The target is a DUF2059 domain-containing protein from Rhodanobacteraceae, and the binder is a 67-residue minibinder made of three helices.

Target sequence: MRLRTIGFLALLLTTSPIFAADAPPSDASVHELLQVMQAHKLVDSMMGQVKGMMQKSEQQSLAGSSVDAAEQKILDQQDSEVYEVMRQALSWESLEPVYIDMYKKSFSQKEVNDMVAFYKSPSGQAVVVKMPLLMQQGMQIMQKKIAVLMPDMQKIAQETTSKLAAYKASKDKAPAPSTNTSGKSDG

Starting binder sequence: ERERERERERERARLLANPQLFALTLVGGYQHLARLGASPAAFRAYIDNLLKGYSPEEAIERALRAA

Here is the predicted structure of the unmutated complex.
Amino acid sequence: MRLRTIGFLALLLTTSPIFAADAPPSDASVHELLQVMQAHKLVDSMMGQVKGMMQKSEQQSLAGSSVDAAEQKILDQQDSEVYEVMRQALSWESLEPVYIDMYKKSFSQKEVNDMVAFYKSPSGQAVVVKMPLLMQQGMQIMQKKIAVLMPDMQKIAQETTSKLAAYKASKDKAPAPSTNTSGKSDG
Amino acid sequence: ERERERERERERARLLANPQLFALTLVGGYQHLARLGASPAAFRAYIDNLLKGYSPEEAIERALRAA
């Protein structure tokens, strides 16, 4: 009786009316959320932008260079291989489980349910339709800014790497300090 | 250990929640690996490391070690 009563009370506690609000969201509910948000379209747009950035970067890299037919074939093969790597790694089939895991760790079941209800509403659908356009405009602005800054940022990173390597090399070969350089004062 | 995994999860979430940042991180990483003459396999490892939540710098380092 006590063992069965304790088990029955534990079952009742696990079915408390607040239970759903504390639970992590199910995979199915997050999948529905991602569907009504049309999240695959954002990933597709991102991949299109990556392709465009790579093509622009290649054109800039080849500026002032003469490329013959054999060199162009090599570059085309590299582009195809890189794009295939991205297509396989970043397909919606590959990314959806990662997004599901991210949403499950970030949101409650109640929040997911509320978001699904929102995105099914007329205002939610307006966001779904119009947000990609706003994101594309934002990406165009960002791309212009990064294109101006990217060489400088890469130069700084390379210079820092070189300075660290040179410091580490000089530290390994520096003799033990044999004279105080008056680090005590007046230096 | 659990703090490092939570940190990686936050980095992954930050990356995946911002498609613009994601695209720039992919292109930047590809350009860096290409300048080093790294293989497509190294670039695949880079992408996989980003999806595990490693920073771009750590993802590059790990990709080069695996290649």

Nothing here was measured: the structures were modelled, and every effect on binding is a prediction.

The modelled site is a helical surface on the target, rich in methionine, leucine and valine, with a few charged and polar residues at its edges. In the starting design, binder helix 1 placed Leu16 against the target's Val98, Tyr99 and Met102, while Glu9 and Arg12 formed salt bridges with the target's Lys105 and Asp101. Helix 2 set Phe22 against Met46 and Leu90, and Val27 against Val50 and Met53. Helix 3 contributed Phe43, Ile47 and Leu51, which covered a nonpolar stretch from Val82 to Leu95. Each variant below was compared with the best design so far, called the reference; the starting design was the first.

## Trial 1: Glu9→Asn and Phe22→Lys

The Glu9→Asn, Phe22→Lys variant was predicted to look like a much worse binder than the reference. In the reference, Glu9 on helix 1 paired with the target's Lys105, and Phe22 on helix 2 lay against the target's Met46 and Leu90. The model no longer placed the variant reliably, so its new contacts could not be read. A likely reason is that lysine brought a charge to a nonpolar patch while asparagine gave up the charge that had paired with Lys105. The two effects were not separated, and the reference stayed as it was.

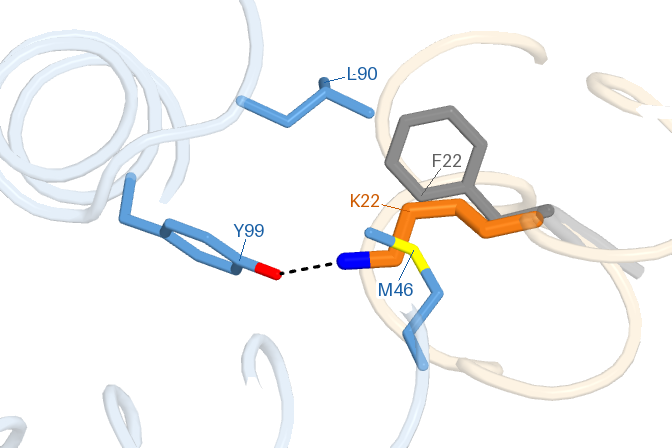
Phe22→Lys on the binder near the target's Met46, Leu90 and Tyr99, with the old side chain in gray, the new one in orange and the target's residues in blue. These views use one predicted model apiece and draw its polar contacts as dashes; the text goes by what most predictions agree on, which may be fewer bonds.

## Trial 2: Gln20→Tyr and Pro40→Trp

With Gln20→Tyr and Pro40→Trp made together, binding to the target would probably be badly compromised. Both positions sat at the margin of the interface: Gln20 on helix 2 only grazed the target's Met135 and Met139, and Pro40 on helix 3 made slight contact with Val85. The variant had no dependable predicted placement. Two bulky aromatic rings may have been hard to fit at these edges, but the contacts do not show which substitution did the harm. The reference was kept.

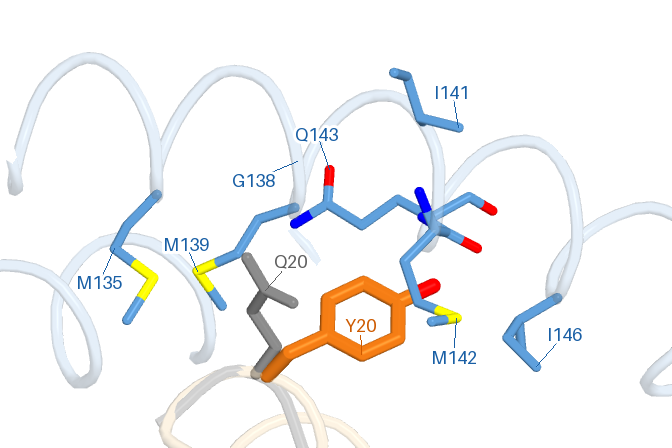
Gln20→Tyr on the binder, with the variant laid onto the earlier design's pose, near the target's Met135, Met139 and Met142.

## Trial 3: Pro40→Leu

Against the target, the Pro40→Leu form was predicted to perform better than the reference. Pro40, on helix 3, had made only slight contact with the target's Val85. Leu40 packed against Val82 and Val85 and also lay along Glu81. The gain probably came from a larger, flexible nonpolar side chain covering the two valines. It came despite the loss of a hydrogen bond between the binder's Tyr30 and the target's Gln78. This variant became the reference, so Leu40 was carried forward.

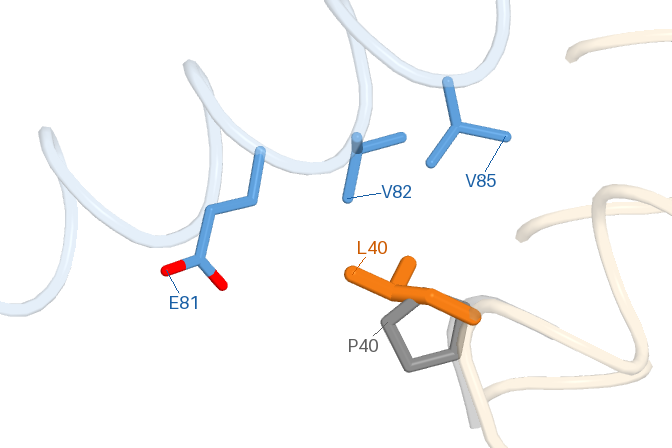
Pro40→Leu on the binder near the target's Glu81, Val82 and Val85.

## Trial 4: Ala17→Leu and Val27→Phe

The Ala17→Leu, Val27→Phe pair was, by prediction, a winner for binding the target. Ala17 on helix 1 had no steady partner, whereas Leu17 packed on the target's Met102. On helix 2, Val27 had touched Val50, Met53 and Met54; Phe27 kept both methionines and reached Ser57, but left Val50. Ala23 of the binder also shifted from Met53 to Met46. Added nonpolar surface facing methionines plausibly helped, though the pair does not show how the gain was shared. Both substitutions were carried forward in the new reference.

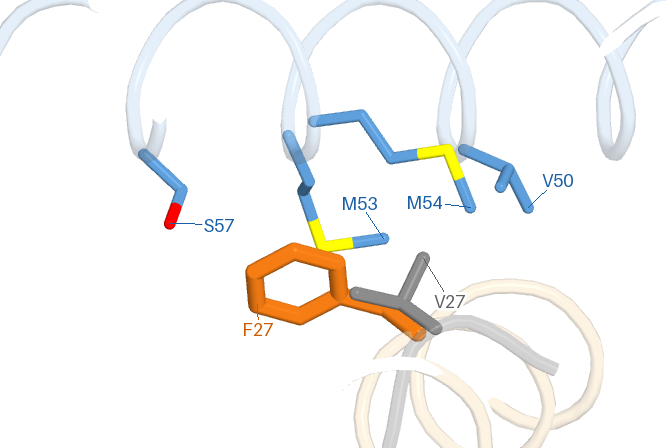
Val27→Phe on the binder near the target's Val50, Met53, Met54 and Ser57.

## Trial 5: Phe27→Pro and Ala41→Met

Phe27→Pro with Ala41→Met, set against the reference, was predicted to be far weaker. Phe27 had packed on the target's Met53, Met54 and Ser57, while Ala41 on helix 3 had no steady contact. The variant's position on the target could not be modelled with confidence. Proline fits poorly within a helix and also removes the aromatic ring, so it is the likelier cause, but this pair cannot prove it. The reference did not change.

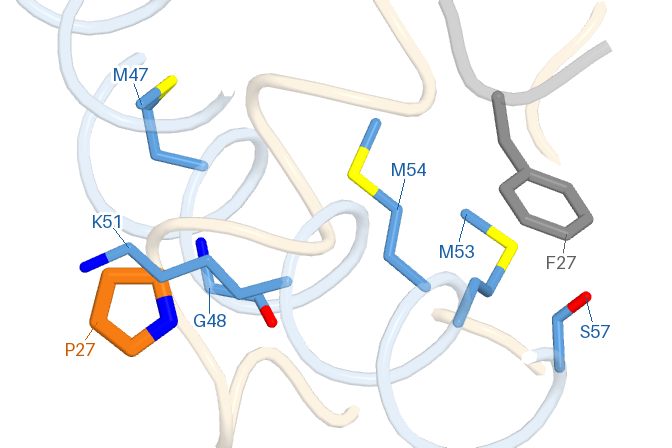
Phe27→Pro on the binder, with the variant laid onto the earlier design's pose, near the target's Met53, Met54 and Ser57.

## Trial 6: Leu40→Pro and Leu51→Ala

Following Leu40→Pro and Leu51→Ala, predicted binding to the target was strongly reduced. The first substitution reversed the change from Trial 3, and Pro40 again had only a slight touch on the target's Val85. On helix 3, Leu51 had packed on Leu90 and Leu95; Ala51 merely brushed Val98. Contacts from the binder's Pro19 to Met46 and from Ala23 to Gln49 also disappeared. The loss of nonpolar surface at both positions probably contributed, in unknown proportions. The reference was retained.

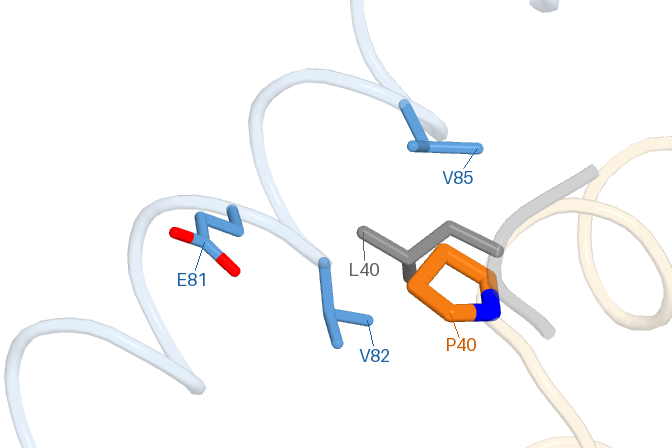
Leu40→Pro on the binder near the target's Glu81, Val82 and Val85.

## Trial 7: Leu17→Val

The Leu17→Val variant was predicted to look like neither a better nor a worse binder than the reference. Leu17 on helix 1 packed on the target's Met102, and Val17 did the same. Both side chains are nonpolar, and the slightly smaller one apparently sufficed here. With no predicted gain, the reference kept Leu17.

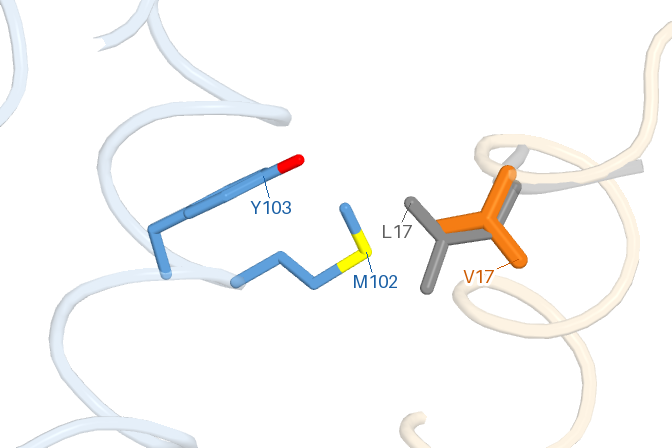
Leu17→Val on the binder near the target's Met102 and Tyr103.

## Trial 8: Pro19→Ala

If Pro19→Ala were made, binding of this binder to the target would probably be severely compromised. Pro19, on helix 2, packed on the target's Leu42 and Met46. With Ala19, the model lost a trustworthy placement for the whole binder. Alanine offers less nonpolar surface to those two residues, which may be part of the reason, but the contacts alone do not account for so large an effect. Pro19 stayed in the reference.

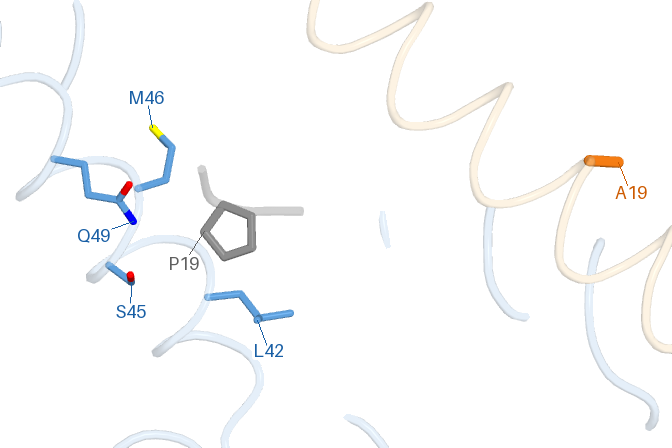
Pro19→Ala on the binder, with the variant laid onto the earlier design's pose, near the target's Leu42, Ser45, Met46 and Gln49.

## Trial 9: Leu26→Val and Phe43→Ala

Against the target, the Leu26→Val, Phe43→Ala form was predicted to perform far worse than the reference. Leu26 on helix 2 had packed on the target's Met46 and Val50; Val26 touched Met86 instead. Phe43 on helix 3 had covered Val82, Val85 and Met86, and Ala43 held no steady contact. The binder's Tyr30 gained Met86, but Ala13 lost Met102 and Ala23 lost Met46. Removing a large aromatic side chain from a nonpolar patch is a plausible main cause, although Leu26→Val may have added to it. The reference was unchanged.

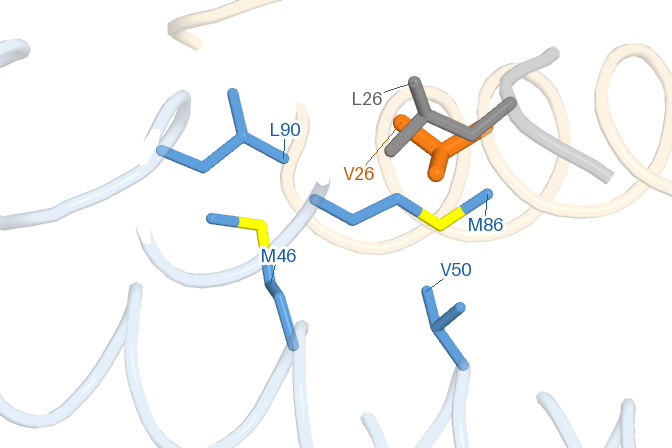
Leu26→Val on the binder near the target's Met46, Val50, Met86 and Leu90.

## Trial 10: Phe22→Ile and Leu40→Val

The Phe22→Ile, Leu40→Val pair was, by prediction, a loser for binding the target. Ile22 on helix 2 kept the target's Met46 but lost Leu90, which Phe22 had also covered. Val40 on helix 3 still packed on Glu81, Val82 and Val85. Elsewhere, the binder's Leu24 picked up Met139, while Ala13, Pro19 and Ala23 lost contacts with Met102, Met46 and Gln49. The smaller side chain at position 22 may explain some of the drop, but the substitutions were not tested apart. The reference kept Phe22 and Leu40.

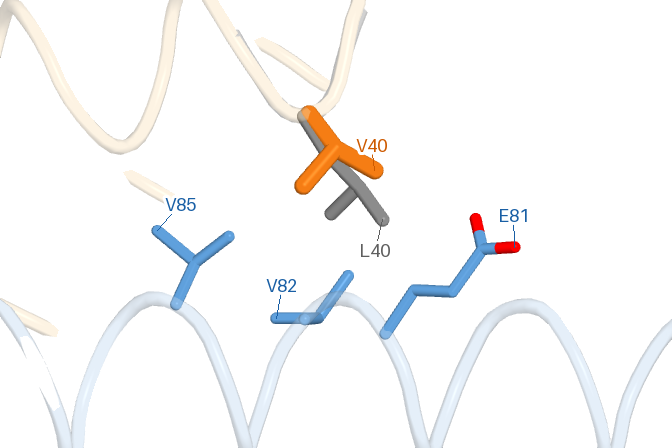
Leu40→Val on the binder, with the old binder laid onto the new pose, near the target's Glu81, Val82 and Val85.

## Trial 11: Phe27→Pro and Ala41→Lys

Phe27→Pro with Ala41→Lys, set against the reference, was predicted to be far weaker. Phe27 again gave up its place against the target's Met53, Met54 and Ser57, and Ala41 had no steady contact to lose. No reliable placement emerged for the variant. Position 41 now carried a charged side chain rather than the methionine of Trial 5, yet the result was similarly poor, which again points towards Pro27 without isolating it. The reference remained in place.

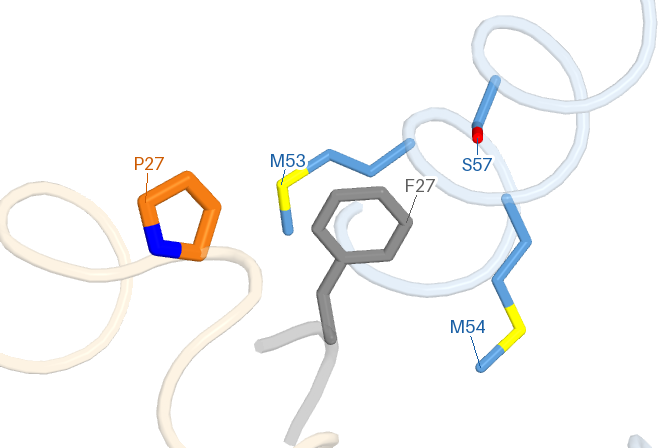
Phe27→Pro on the binder, with the variant laid onto the earlier design's pose, near the target's Met53, Met54 and Ser57.

## Trial 12: Phe27→Pro

Following Phe27→Pro alone, predicted binding to the target was strongly reduced. This variant isolated the helix 2 substitution: without any change at position 41, the model still lost a dependable placement over the target's Met53, Met54 and Ser57. Proline's poor fit within a helix is the simplest explanation, together with the loss of the ring. Phe27 was retained.

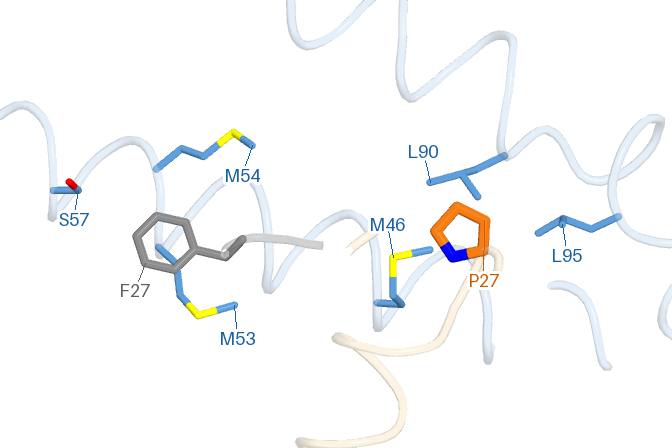
Phe27→Pro on the binder, with the variant laid onto the earlier design's pose, near the target's Met53, Met54 and Ser57.

## Trial 13: Pro19→Ala and Gln20→Met

The Pro19→Ala, Gln20→Met variant was predicted to look like a much worse binder than the reference. Pro19 had packed on the target's Leu42 and Met46, and its neighbor Gln20 had only grazed Gln49. The variant could not be placed with confidence. Pro19→Ala had already been predicted to be very harmful by itself, so it could account for this result; the effect of Met20 remains unknown. The reference stood.

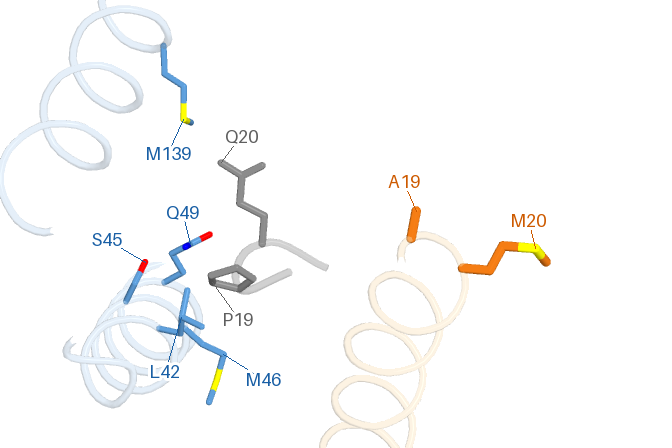
Pro19→Ala and Gln20→Met on the binder, with the variant laid onto the earlier design's pose, near the target's Leu42, Met46, Gln49 and Met139.

## Trial 14: Glu9→Gln and Phe27→Asn

With Glu9→Gln and Phe27→Asn made together, binding to the target would probably be about as strong as before. Gln9 on helix 1 still packed on the target's Lys105 but lost the salt bridge, while the binder's Glu5 formed a new one with that lysine. Asn27 on helix 2 kept Met53 and Met54 and hydrogen-bonded to Ser57, as the binder's Gln31 gave up its own bond to that serine. These exchanges may have balanced out. The reference was not replaced.

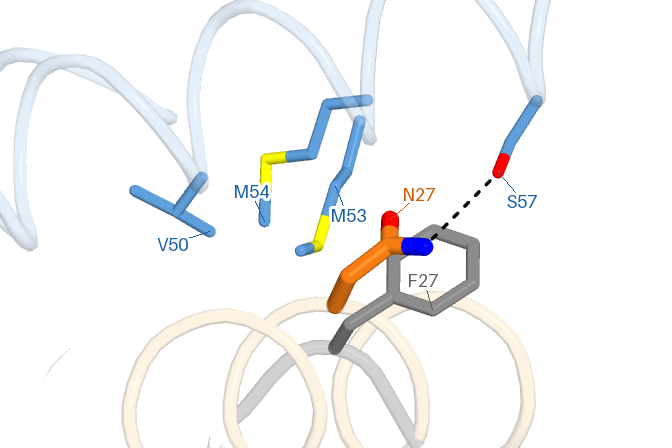
Phe27→Asn on the binder near the target's Val50, Met53, Met54 and Ser57.

## Trial 15: Leu16→Ala and Phe27→Asn

Against the target, the Leu16→Ala, Phe27→Asn form was predicted to perform far worse than the reference. Leu16 on helix 1 had packed on the target's Val98, Tyr99 and Met102, and its backbone had hydrogen-bonded to Tyr99. The variant had no dependable placement. Since Asn27 was tolerated alongside Gln9 in Trial 14, the loss of Leu16's nonpolar bulk is the likelier cause, though not an isolated one. The reference was kept.

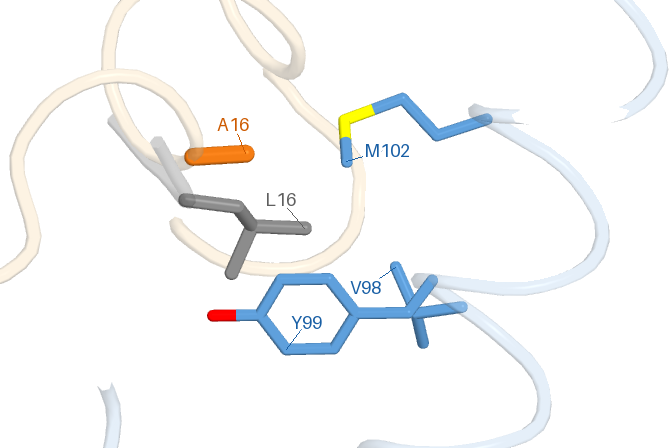
Leu16→Ala on the binder, with the variant laid onto the earlier design's pose, near the target's Val98, Tyr99 and Met102.

## Trial 16: Gln20→Met and Phe27→Pro

The Gln20→Met, Phe27→Pro pair was, by prediction, a clear loser for binding the target. Gln20 had barely met the target's Gln49, whereas Phe27 had packed on Met53, Met54 and Ser57. Once more, the model gave no trustworthy placement. Pro27 alone had already been predicted to cause a large loss, so it is enough to explain this one, and Met20 cannot be judged. The reference did not change.

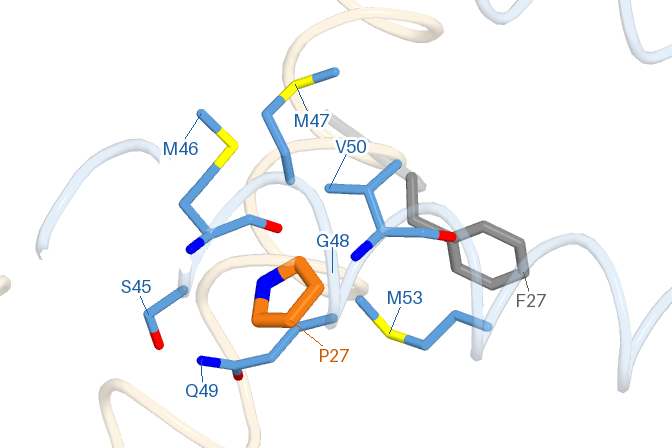
Phe27→Pro on the binder, with the variant laid onto the earlier design's pose, near the target's Met46, Gln49, Val50 and Met53.

## Final design

The best design overall was the reference set in Trial 4, which combined Pro40→Leu, Ala17→Leu and Val27→Phe. It was predicted to bind far better than the starting design, and its modelled interface was confident.

Final binder sequence: ERERERERERERARLLLNPQLFALTLFGGYQHLARLGASLAAFRAYIDNLLKGYSPEEAIERALRAA

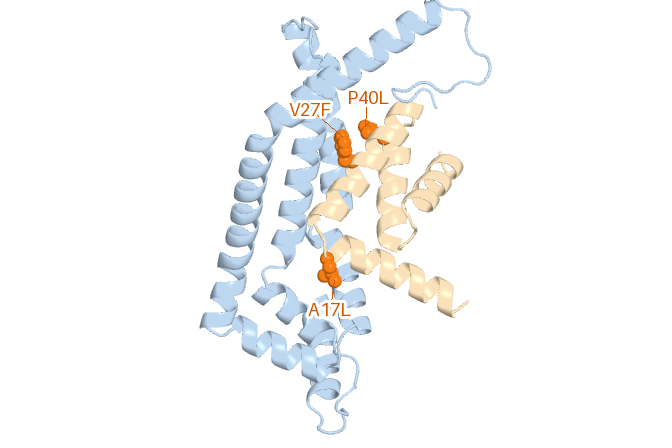
The whole final complex, with the target in pale blue, the binder in pale orange and the side chains that differ from the start as orange spheres.

## What this target wants from a binder

The predictions favor a broad nonpolar face across all three binder helices, matched to the target's methionines, leucines and valines. On helix 3, position 40 wants a nonpolar side chain that reaches Val82 and Val85: leucine was better than proline when tested alone, and valine kept the same contacts in a weaker pair. Phe43 and Leu51 also appear worth keeping large, though their alanine variants each came with a second substitution.

On helix 2, Pro19 should stay, since alanine alone was predicted to be very harmful. Position 22 appears to suit a large nonpolar side chain; lysine and isoleucine both appeared in losing pairs. Position 27 accepts phenylalanine, and asparagine held up beside Gln9, but proline should be avoided.

On helix 1, Leu16 probably anchors the contact with Val98, Tyr99 and Met102, while position 17 takes leucine or valine equally well against Met102. Near Lys105, a negative charge is a sensible match, but it need not come from Glu9 if Glu5 can supply it. Arg12, opposite Asp101, was never varied, so its importance remains open.